Engineer: Which surface of the target, SsrA-binding protein, does this nanobody cover? The target sequence is: MSIIDNRKAFFDYHIEERYEAGLVLEGWEVKALRAGRGQIKEGYVVVKHAEIFLIGTHISPLPEASTHIKPDPVRTRKLLLHRDEIKKLIGKVEQRGYTLVPLNFHYKGGRVKCEIGLAKGKKLHDKRETEKKRDWEREKARIMRSAT

The starting binder is: EVQLVESGGGVVQPGGSLRLSCAASGFTFSNYWMSWVRQAPGKGPEWVSSIDQKGTGTLYADSVKGRFTISRDNSKNTLYLQMNSLRPEDTALYYCARDPKYYGISNDVEDLDHSSQGTLVTVSS

Folding the sequences together gives this model.
């Protein structure tokens, strides 16, 4: 069952492949997502030394979150994929014009999962897609500076 | 100009601990992923660990998982590596390096754009 969909990703990109990833969450994040307190549209995916991370997504803690927990709504979150899938993604993302985007959070087997997409900017808007990507990169950098 | 200066190396016995520090200047430290790299005598560089901008995303080479802890203090522009349960095979020149990429893939030591000179860690009986 879907929790959050990234509709903007489908507007901005052609999604050529989809991968279902585990998402490493803290207990307070699971509760917050069940309450609908997540945002995914500002998120992006990076690969660092054969591990995959989701950055820039926002999960707002519930008001009853313990005072002993210091929740960080925008913390870096680890994505879990099979090693073979990671190797395929690396090879494809290094091709010109591809990027990885988060598509949704959803439930599977009572667990929160994240679907990521191998994405390419839409052909009809090549210049505008390049400008959007550049603006998006600046916005992500601004968010990252603010969150740290 | 970007500068990275590390310290904390030395000689320890197997099972011992060391803490390495890397002081950064000439750039906005909190905007960058940072890495530790080591190079054993006669071998090529080996990536050891990386940490994201806030310190909430960390990763480690399999050879050091559970023994090493990467951390950072953005208020002091300093990167750390706590090395516990040291083994003779951990003997190497250790250096810190900056990762310039927000997006895409950083898989190799060559993806890092600036590095320190290195501090020698020797683990011997």
């Amino acid at each position: 069952m879907s929790i959050i969909d990234n509709r903007k990703a489908f507007f901005d990109y052609h999604i050529e492949e989809r991968y279902e990833a585990g998402l490493v969450l803290e207990g307070w994040e699971v509760k917050a997502l069940r309450a609908g307190r997540g945002q995914i549209k500002e998120g992006y995916v990076v690969v660092k030394h054969a591990e995959i991370f989701l950055i820039g997504t926002h999960i707002s803690p519930l008001p009853e979150a313990s005072t002993h927990i210091k929740p960080d709504p925008v913390r870096t979150r680890k994505l879990l994929l099979h090693r073979d899938e990671i190797k395929k993604l690396i090879g494809k993302v290094e091709q010109r014009g591809y990027t990885l985007v988060p598509l949704n959070f959803h439930y599977k087997g009572g667990r929160v999962k994240c679907e990521i997409g191998l994405a390419k900017g839409k052909k009809l808007h090549d210049k505008r897609e390049t400008e959007k990507k550049r603006d998006w990169e600046r916005e992500k950098a601004r968010i990252m500076r603010s969150a740290t | 100009e970007v500068q990275l200066v590390e310290s904390g190396g030395g000689v320890v016995q197997p099972g011992g601990s060391l803490r390495l520090s890397c002081a950064a200047s000439g750039f906005t430290f909190s905007n960058y992923w940072m890495s530790w790299v080591r190079q054993a005598p006669g071998k090529g560089p080996e990536w050891v660990s990386s940490i994201d901008q806030k310190g909430t995303g960390t990763l480690y080479a399999d050879s050091v998982k559970g023994r090493f802890t990467i951390s950072r203090d953005n208020s002091k522009n300093t990167l750390y590596l706590q090395m516990n349960s040291l083994r003779p095979e951990d003997t190497a020149l250790y250096y810190c390096a900056r990762d310039p990429k927000y997006y895409g893939i950083s898989n190799d030591v060559e993806d890092l754009d600036h590095s320190s000179q290195g501090t020698l860690v020797t683990v011997s009986s």

Analyst: It covers a patch of beta strands, the adjoining loops and part of a helix. All structures and binding effects here are computed, and none of these binders has been made or measured. Numbering is sequential along each chain, with no antibody scheme.

Binder G104 and S106 pair backbone to backbone with target V47, and binder I105 rests against target V47, I90, V93 and E94. Target K48 forms a salt bridge with binder D99 and, like target F53, touches binder W33 and L59.

Engineer: Taking the best design so far as the parent each time, should L59Y with Y103R go into affinity maturation?

Analyst: No, the pair is predicted to undermine binding severely. In the parent, L59 fits against target K48, H49, E51 and F53, and Y103 against target Y44. A bulkier ring and a new charge could each spoil that packing, but the mutant has no reliable pose to check.

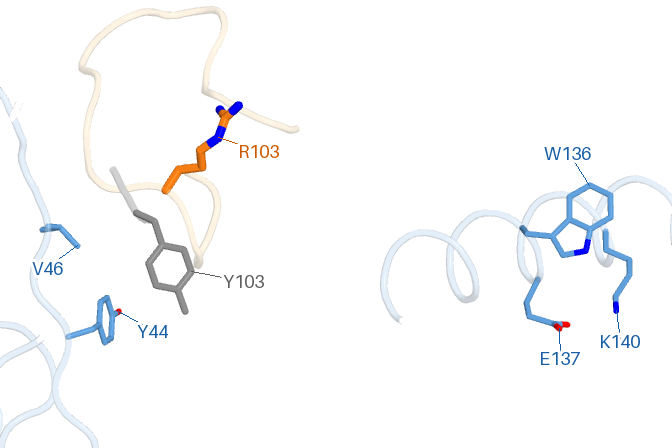
Binder Y103R is shown with the old side chain gray, the new one orange, and target Y44, V46, W136, E137 and K140 blue. Only one of the repeated predictions is pictured each time, with dashes for its possible hydrogen bonds; some don't hold up in repeat predictions, and the text doesn't count them.

Engineer: Does the W33F, T56S mutant bind less or more avidly than the parent?

Analyst: Far less avidly, by prediction. Both side chains shrink, which may thin the packing of W33 on target K48 and F53 and of T56 on target R75. The new contacts are too uncertain to describe.

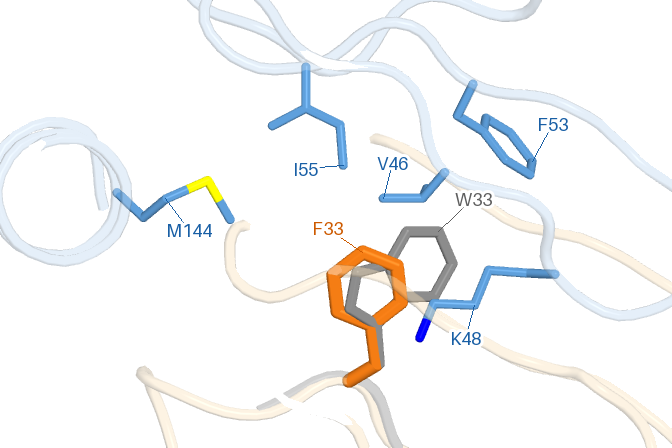
Binder W33F is overlaid on the parent's pose near target K48, F53 and I55.

Engineer: Does the N31R, N107F mutant bind more tightly?

Analyst: No, predicted binding is weaker. Binder N31 has no stable contact, whereas N107 hydrogen-bonds to the backbone of target H49 and A50. A phenylalanine side chain cannot do that, a plausible cause, although the mutant cannot be placed confidently.

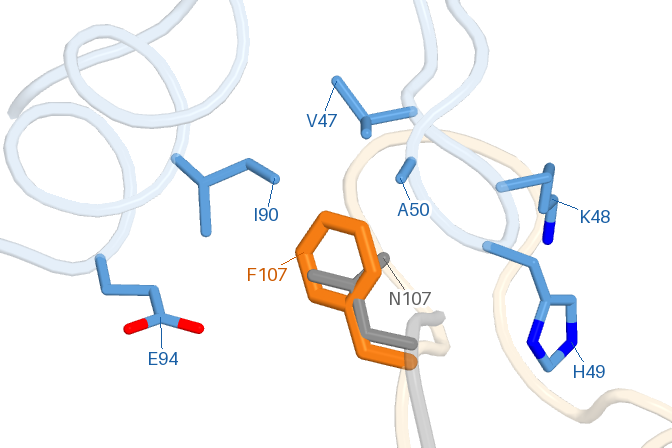
Binder N107F is overlaid on the parent's pose near target H49 and A50.

Engineer: Is W33F with D52F an improvement or a regression?

Analyst: A large predicted regression. Besides shrinking the tryptophan, it removes the binder carboxylate that hydrogen-bonds to target T76. No dependable pose emerges, and either mutation could be responsible.

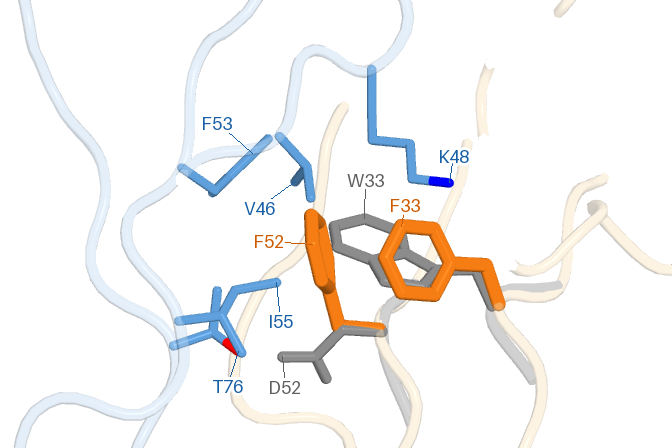
Binder W33F and D52F are overlaid on the parent's pose near target K48, F53 and T76.

Engineer: Explain briefly how W33F with I105F changes binding.

Analyst: It sharply erodes predicted binding. Binder I105 occupies a largely hydrophobic spot by target V47, I90 and V93, which may suit a branched chain better than a flat ring. But the mutant's placement is unresolved, and W33F clouds the attribution.

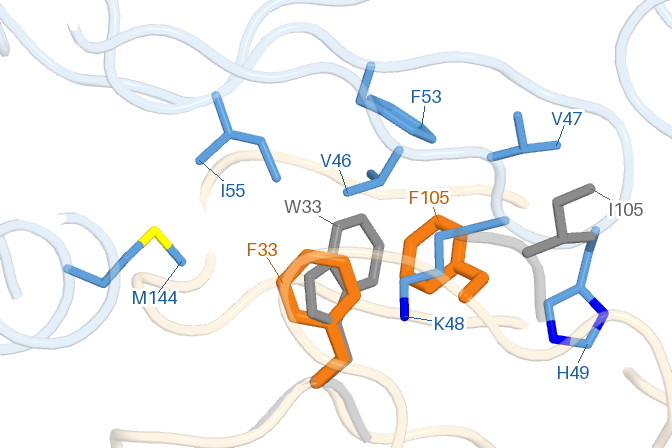
Binder I105F and W33F are overlaid on the parent's pose near target V47, K48 and F53.

Engineer: Should K54R with Y102V go into affinity maturation?

Analyst: Yes, the pair is predicted to boost binding greatly, and this mutant becomes the parent. Binder R54 keeps the salt bridge to target D72, and its guanidinium group may engage the carboxylate better. Binder V102 sits against target Y44, where the tyrosine only grazes Y44 and V46. Either mutation, or both, could supply the gain.

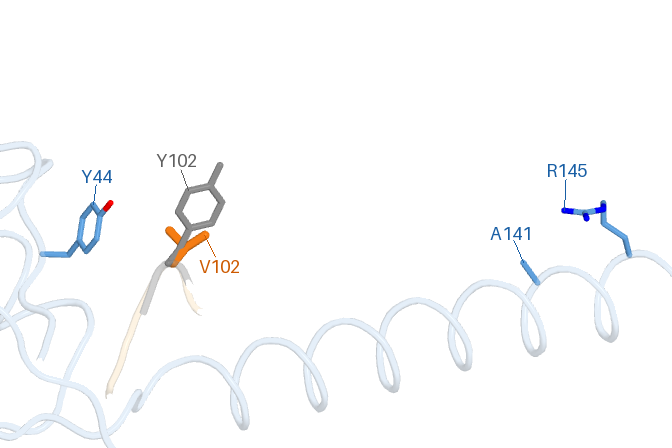
Binder Y102V is shown with target Y44, A141 and R145.

Engineer: Does the V102I, S106Y mutant bind less or more avidly than this parent?

Analyst: Far less avidly, as modelled. Binder S106 pairs with the backbone of target V47 and H49 and hydrogen-bonds to target K48. Y106 merely brushes them, and I102 hardly reaches target Y44. The binder shifts, and its N107 loses the bond to target A50. Tyrosine may be too large to let the backbones meet.

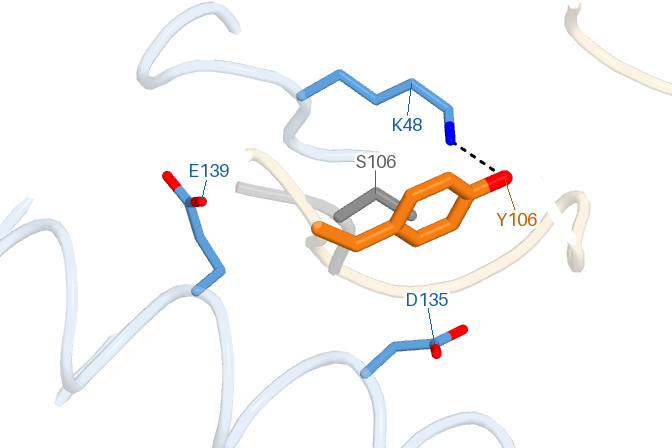
Binder S106Y is shown with target K48, D135 and E139, the parent overlaid on the mutant's pose.

Engineer: Does K101E with I105F bind more tightly?

Analyst: No, it is expected to bind much more weakly. The hydrogen bonds to target K48 from the binder's K101 backbone and from S106 disappear. Binder F105 still touches target V47 and I90, but meets E94 instead of V93. Either mutation might unsettle this binder loop.

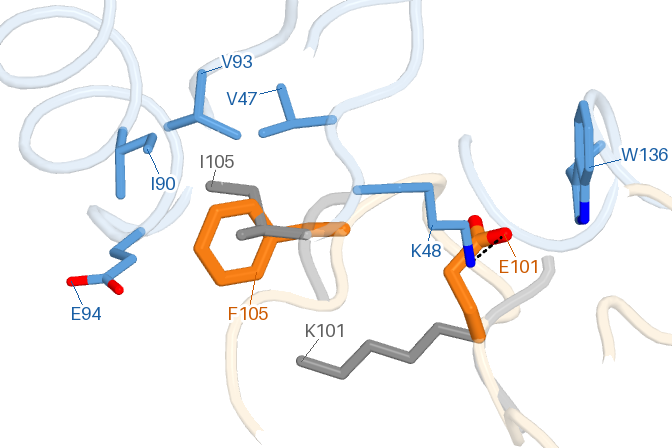
Binder I105F and K101E are shown with target V47, K48, I90, V93 and E94, the parent overlaid on the mutant's pose.

Engineer: Is T56N with V102Y an improvement or a regression?

Analyst: A predicted regression. Binder N56 keeps the bond to the backbone of target T76 and adds one to D72, but gives up the T76 side chain and the packing on R75. The restored Y102 only skims target Y44, and as the pose moves, binder L59 leaves target E51. That fits a benefit from valine without isolating it.

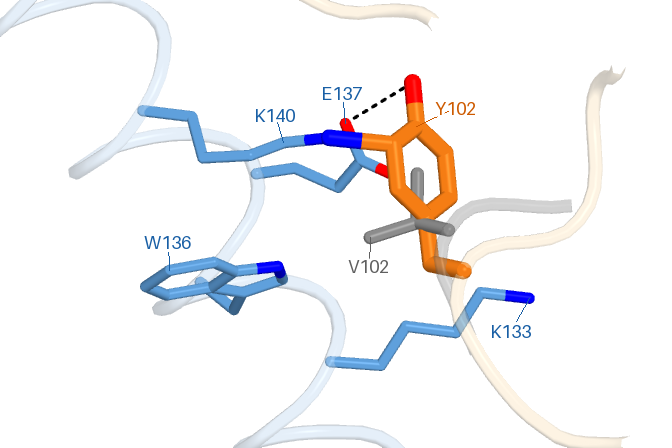
Binder V102Y is shown with target K133, W136, E137 and K140, the parent overlaid on the mutant's pose.

Engineer: How does L59I with D99E change binding?

Analyst: It erodes computed binding. Binder I59 loses contact with target H49, while E99 keeps the salt bridge to target K48. Binder E99 and S50 gain hydrogen bonds to H49, but the pose shifts, breaking bonds from binder K101 and S106 to K48 and from the N107 backbone to H49. The longer acid may buy its new contact at its neighbours' expense.

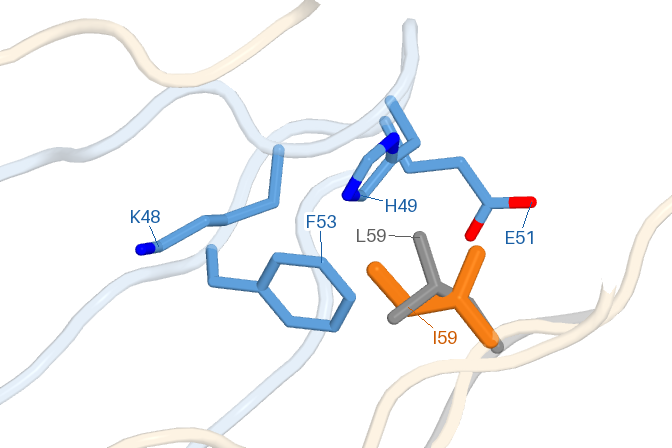
Binder L59I is shown with target K48, H49, E51 and F53, the parent overlaid on the mutant's pose.

Engineer: Should W33F with S106N go into affinity maturation?

Analyst: No, predicted binding falls steeply. Both original side chains lie against target K48, so the pair may disturb that lysine's surroundings. As in the earlier W33F mutants, no trustworthy pose results, which casts suspicion on losing the tryptophan.

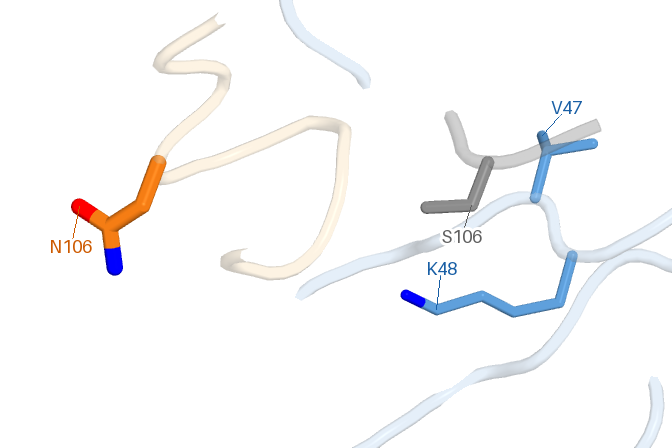
Binder S106N is overlaid on the parent's pose near target V47 and K48.

Engineer: Does the Y32D, G57N mutant bind less or more avidly?

Analyst: More avidly, by prediction, and it becomes the parent. Binder Y32 has no lasting contact, but D32 forms a salt bridge with target K140 on the C-terminal helix. Binder G57 scarcely meets target T76, whereas N57 bonds to its backbone and lies against target F53.

The pose adjusts, bringing binder N31 onto target M144 and binder Q53 into a hydrogen bond with T76. Binder D52 now just rests against T76, T56 loses its bond to that backbone, and S106 loses its bond to target K48. The gains apparently outweigh the losses, though neither mutation can claim sole credit.

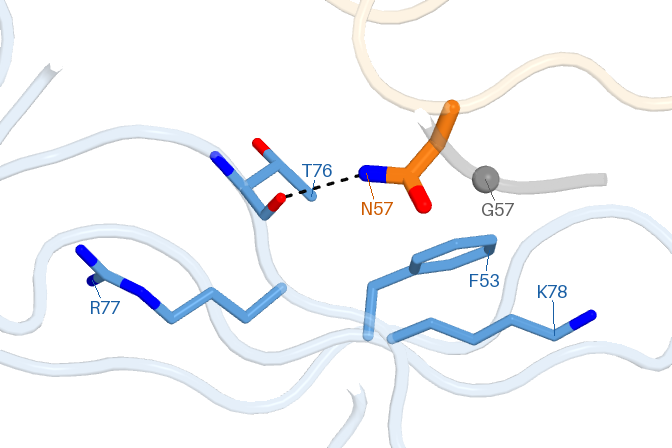
Binder G57N is shown with target F53, T76, R77 and K78.

Engineer: Does N57F with I105F bind more tightly than this parent?

Analyst: No, modelled binding is far weaker. Phenylalanine lacks the amide with which N57 can bond to target T76, and a ring at binder position 105 may again fit poorly by target I90 and V93. Without a credible pose, both explanations remain inferences.

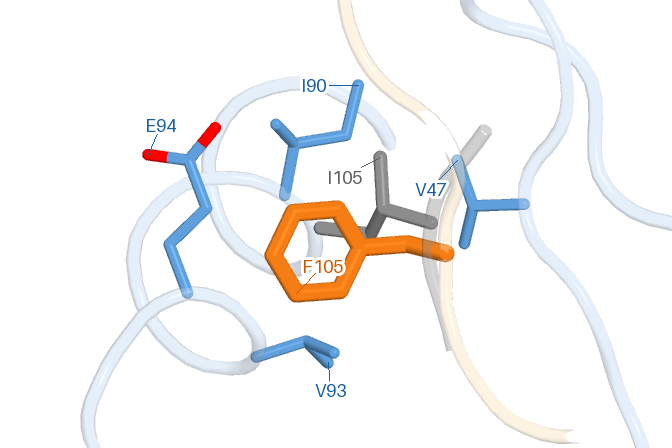
Binder I105F is shown with target V47, I90, V93 and E94.

Engineer: Is R54I with K101I an improvement or a regression?

Analyst: A large regression in predicted binding. Uncharged I54 cannot keep the salt bridge to target D72. Binder K101 bonds through its backbone to target K48 and leans on W136, while I101 turns to target Y44 and I55. The binder moves, and its N31 and D32 lose target M144 and K140. The new hydrophobic packing apparently does not compensate.

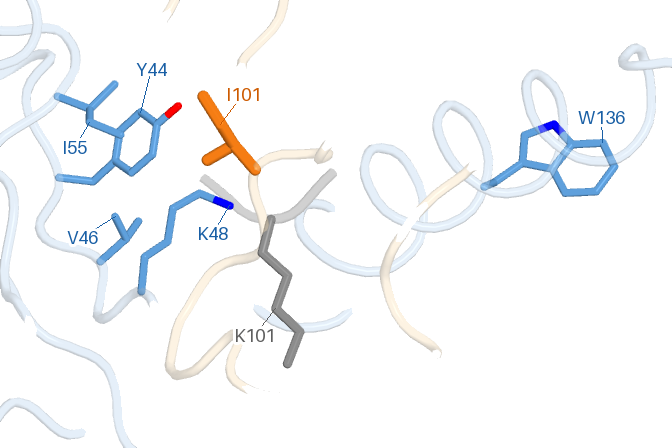
Binder K101I is shown with target Y44, K48, I55 and W136.

Engineer: How does D32R with D52E change binding?

Analyst: It is expected to erode binding heavily. Binder R32 loses the salt bridge to target K140, probably because both are positive, and finds no stable partner. Binder E52 hydrogen-bonds to target T76, but binder Q53 stops doing so. In the shifted pose, binder Y103 gains target I55, while binder N31 leaves target M144 and binder W47 loses its bond to target H49.

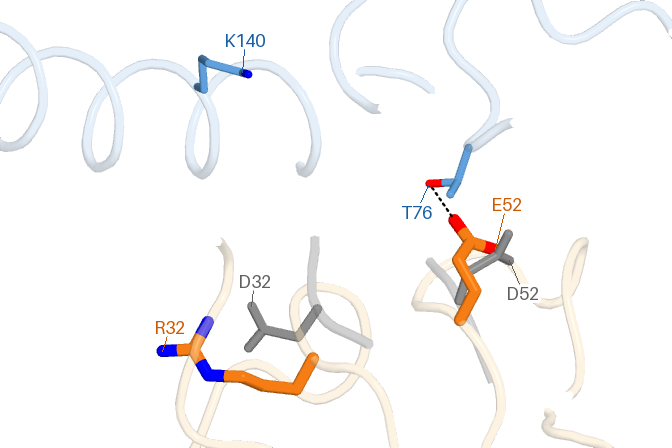
Binder D32R and D52E are shown with target T76 and K140.

Engineer: Should T56S with N57G go into affinity maturation?

Analyst: No, it is predicted to undermine binding. Glycine surrenders the asparagine's contacts with target F53 and T76. Binder S56 stays on target R75 and bonds to the T76 backbone, binder D52 and S106 regain their bonds to target T76 and K48, and binder W33 reaches target I55. Yet binder N31 and D32 come off the target helix, suggesting that residues 56 and 57 help set the binder's orientation.

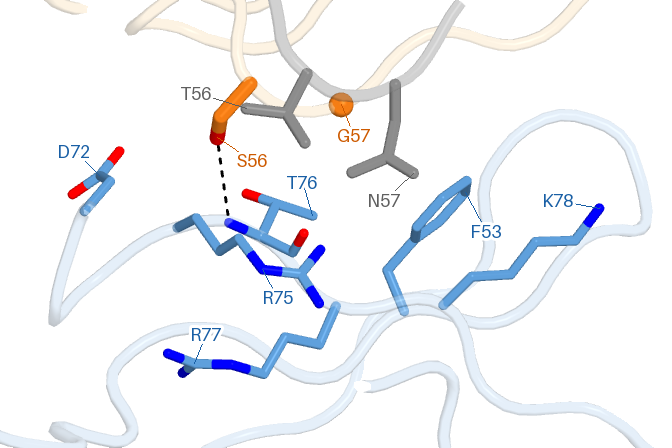
Binder T56S and N57G are shown with target F53, R75 and T76.

Engineer: Which design is best overall?

Analyst: The one carrying Y32D, K54R, G57N and Y102V. It has a confidently modelled interface and is predicted to bind far better than the start. Its sequence is: EVQLVESGGGVVQPGGSLRLSCAASGFTFSNDWMSWVRQAPGKGPEWVSSIDQRGTNTLYADSVKGRFTISRDNSKNTLYLQMNSLRPEDTALYYCARDPKVYGISNDVEDLDHSSQGTLVTVSS

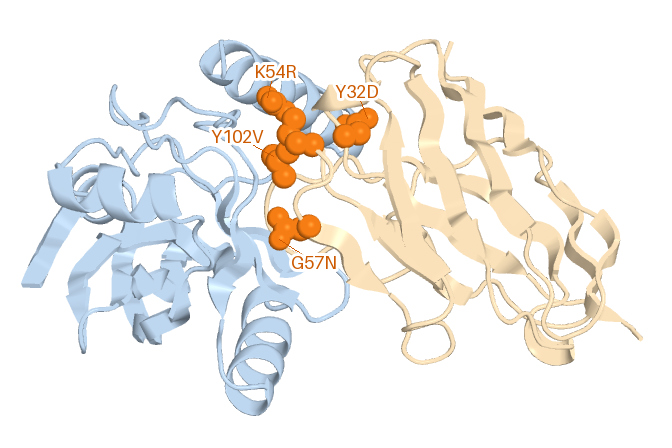
The whole final complex is shown with the target pale blue, the binder pale orange, and the side chains that differ from the start as orange spheres.

Engineer: What does this target want from a binder?

Analyst: The predictions favor a binder loop paired with the backbone of target V47 to A50, using G104, a small S106 and a polar N107, with aliphatic I105 against target I90 and V93. They favor binder W33 and L59 over target K48 and F53, with the short acid D99 meeting that lysine.

Around this core, they favor complementary charges, binder R54 for target D72 and binder D32 for target K140, plus an amide at binder 57 for the target T76 backbone. A compact valine appears to suit binder 102, which in the final design touches target W136 and K140, while binder Y103 spans target Y44 and W136.

They disfavor mutants that shrink binder W33, put rings at 105 to 107, remove the charge at 54 or reverse it at 32. Every mutant carries a pair of mutations, so each single-position preference is an inference. A new hydrogen bond is no guarantee of better predicted binding when established contacts are lost elsewhere.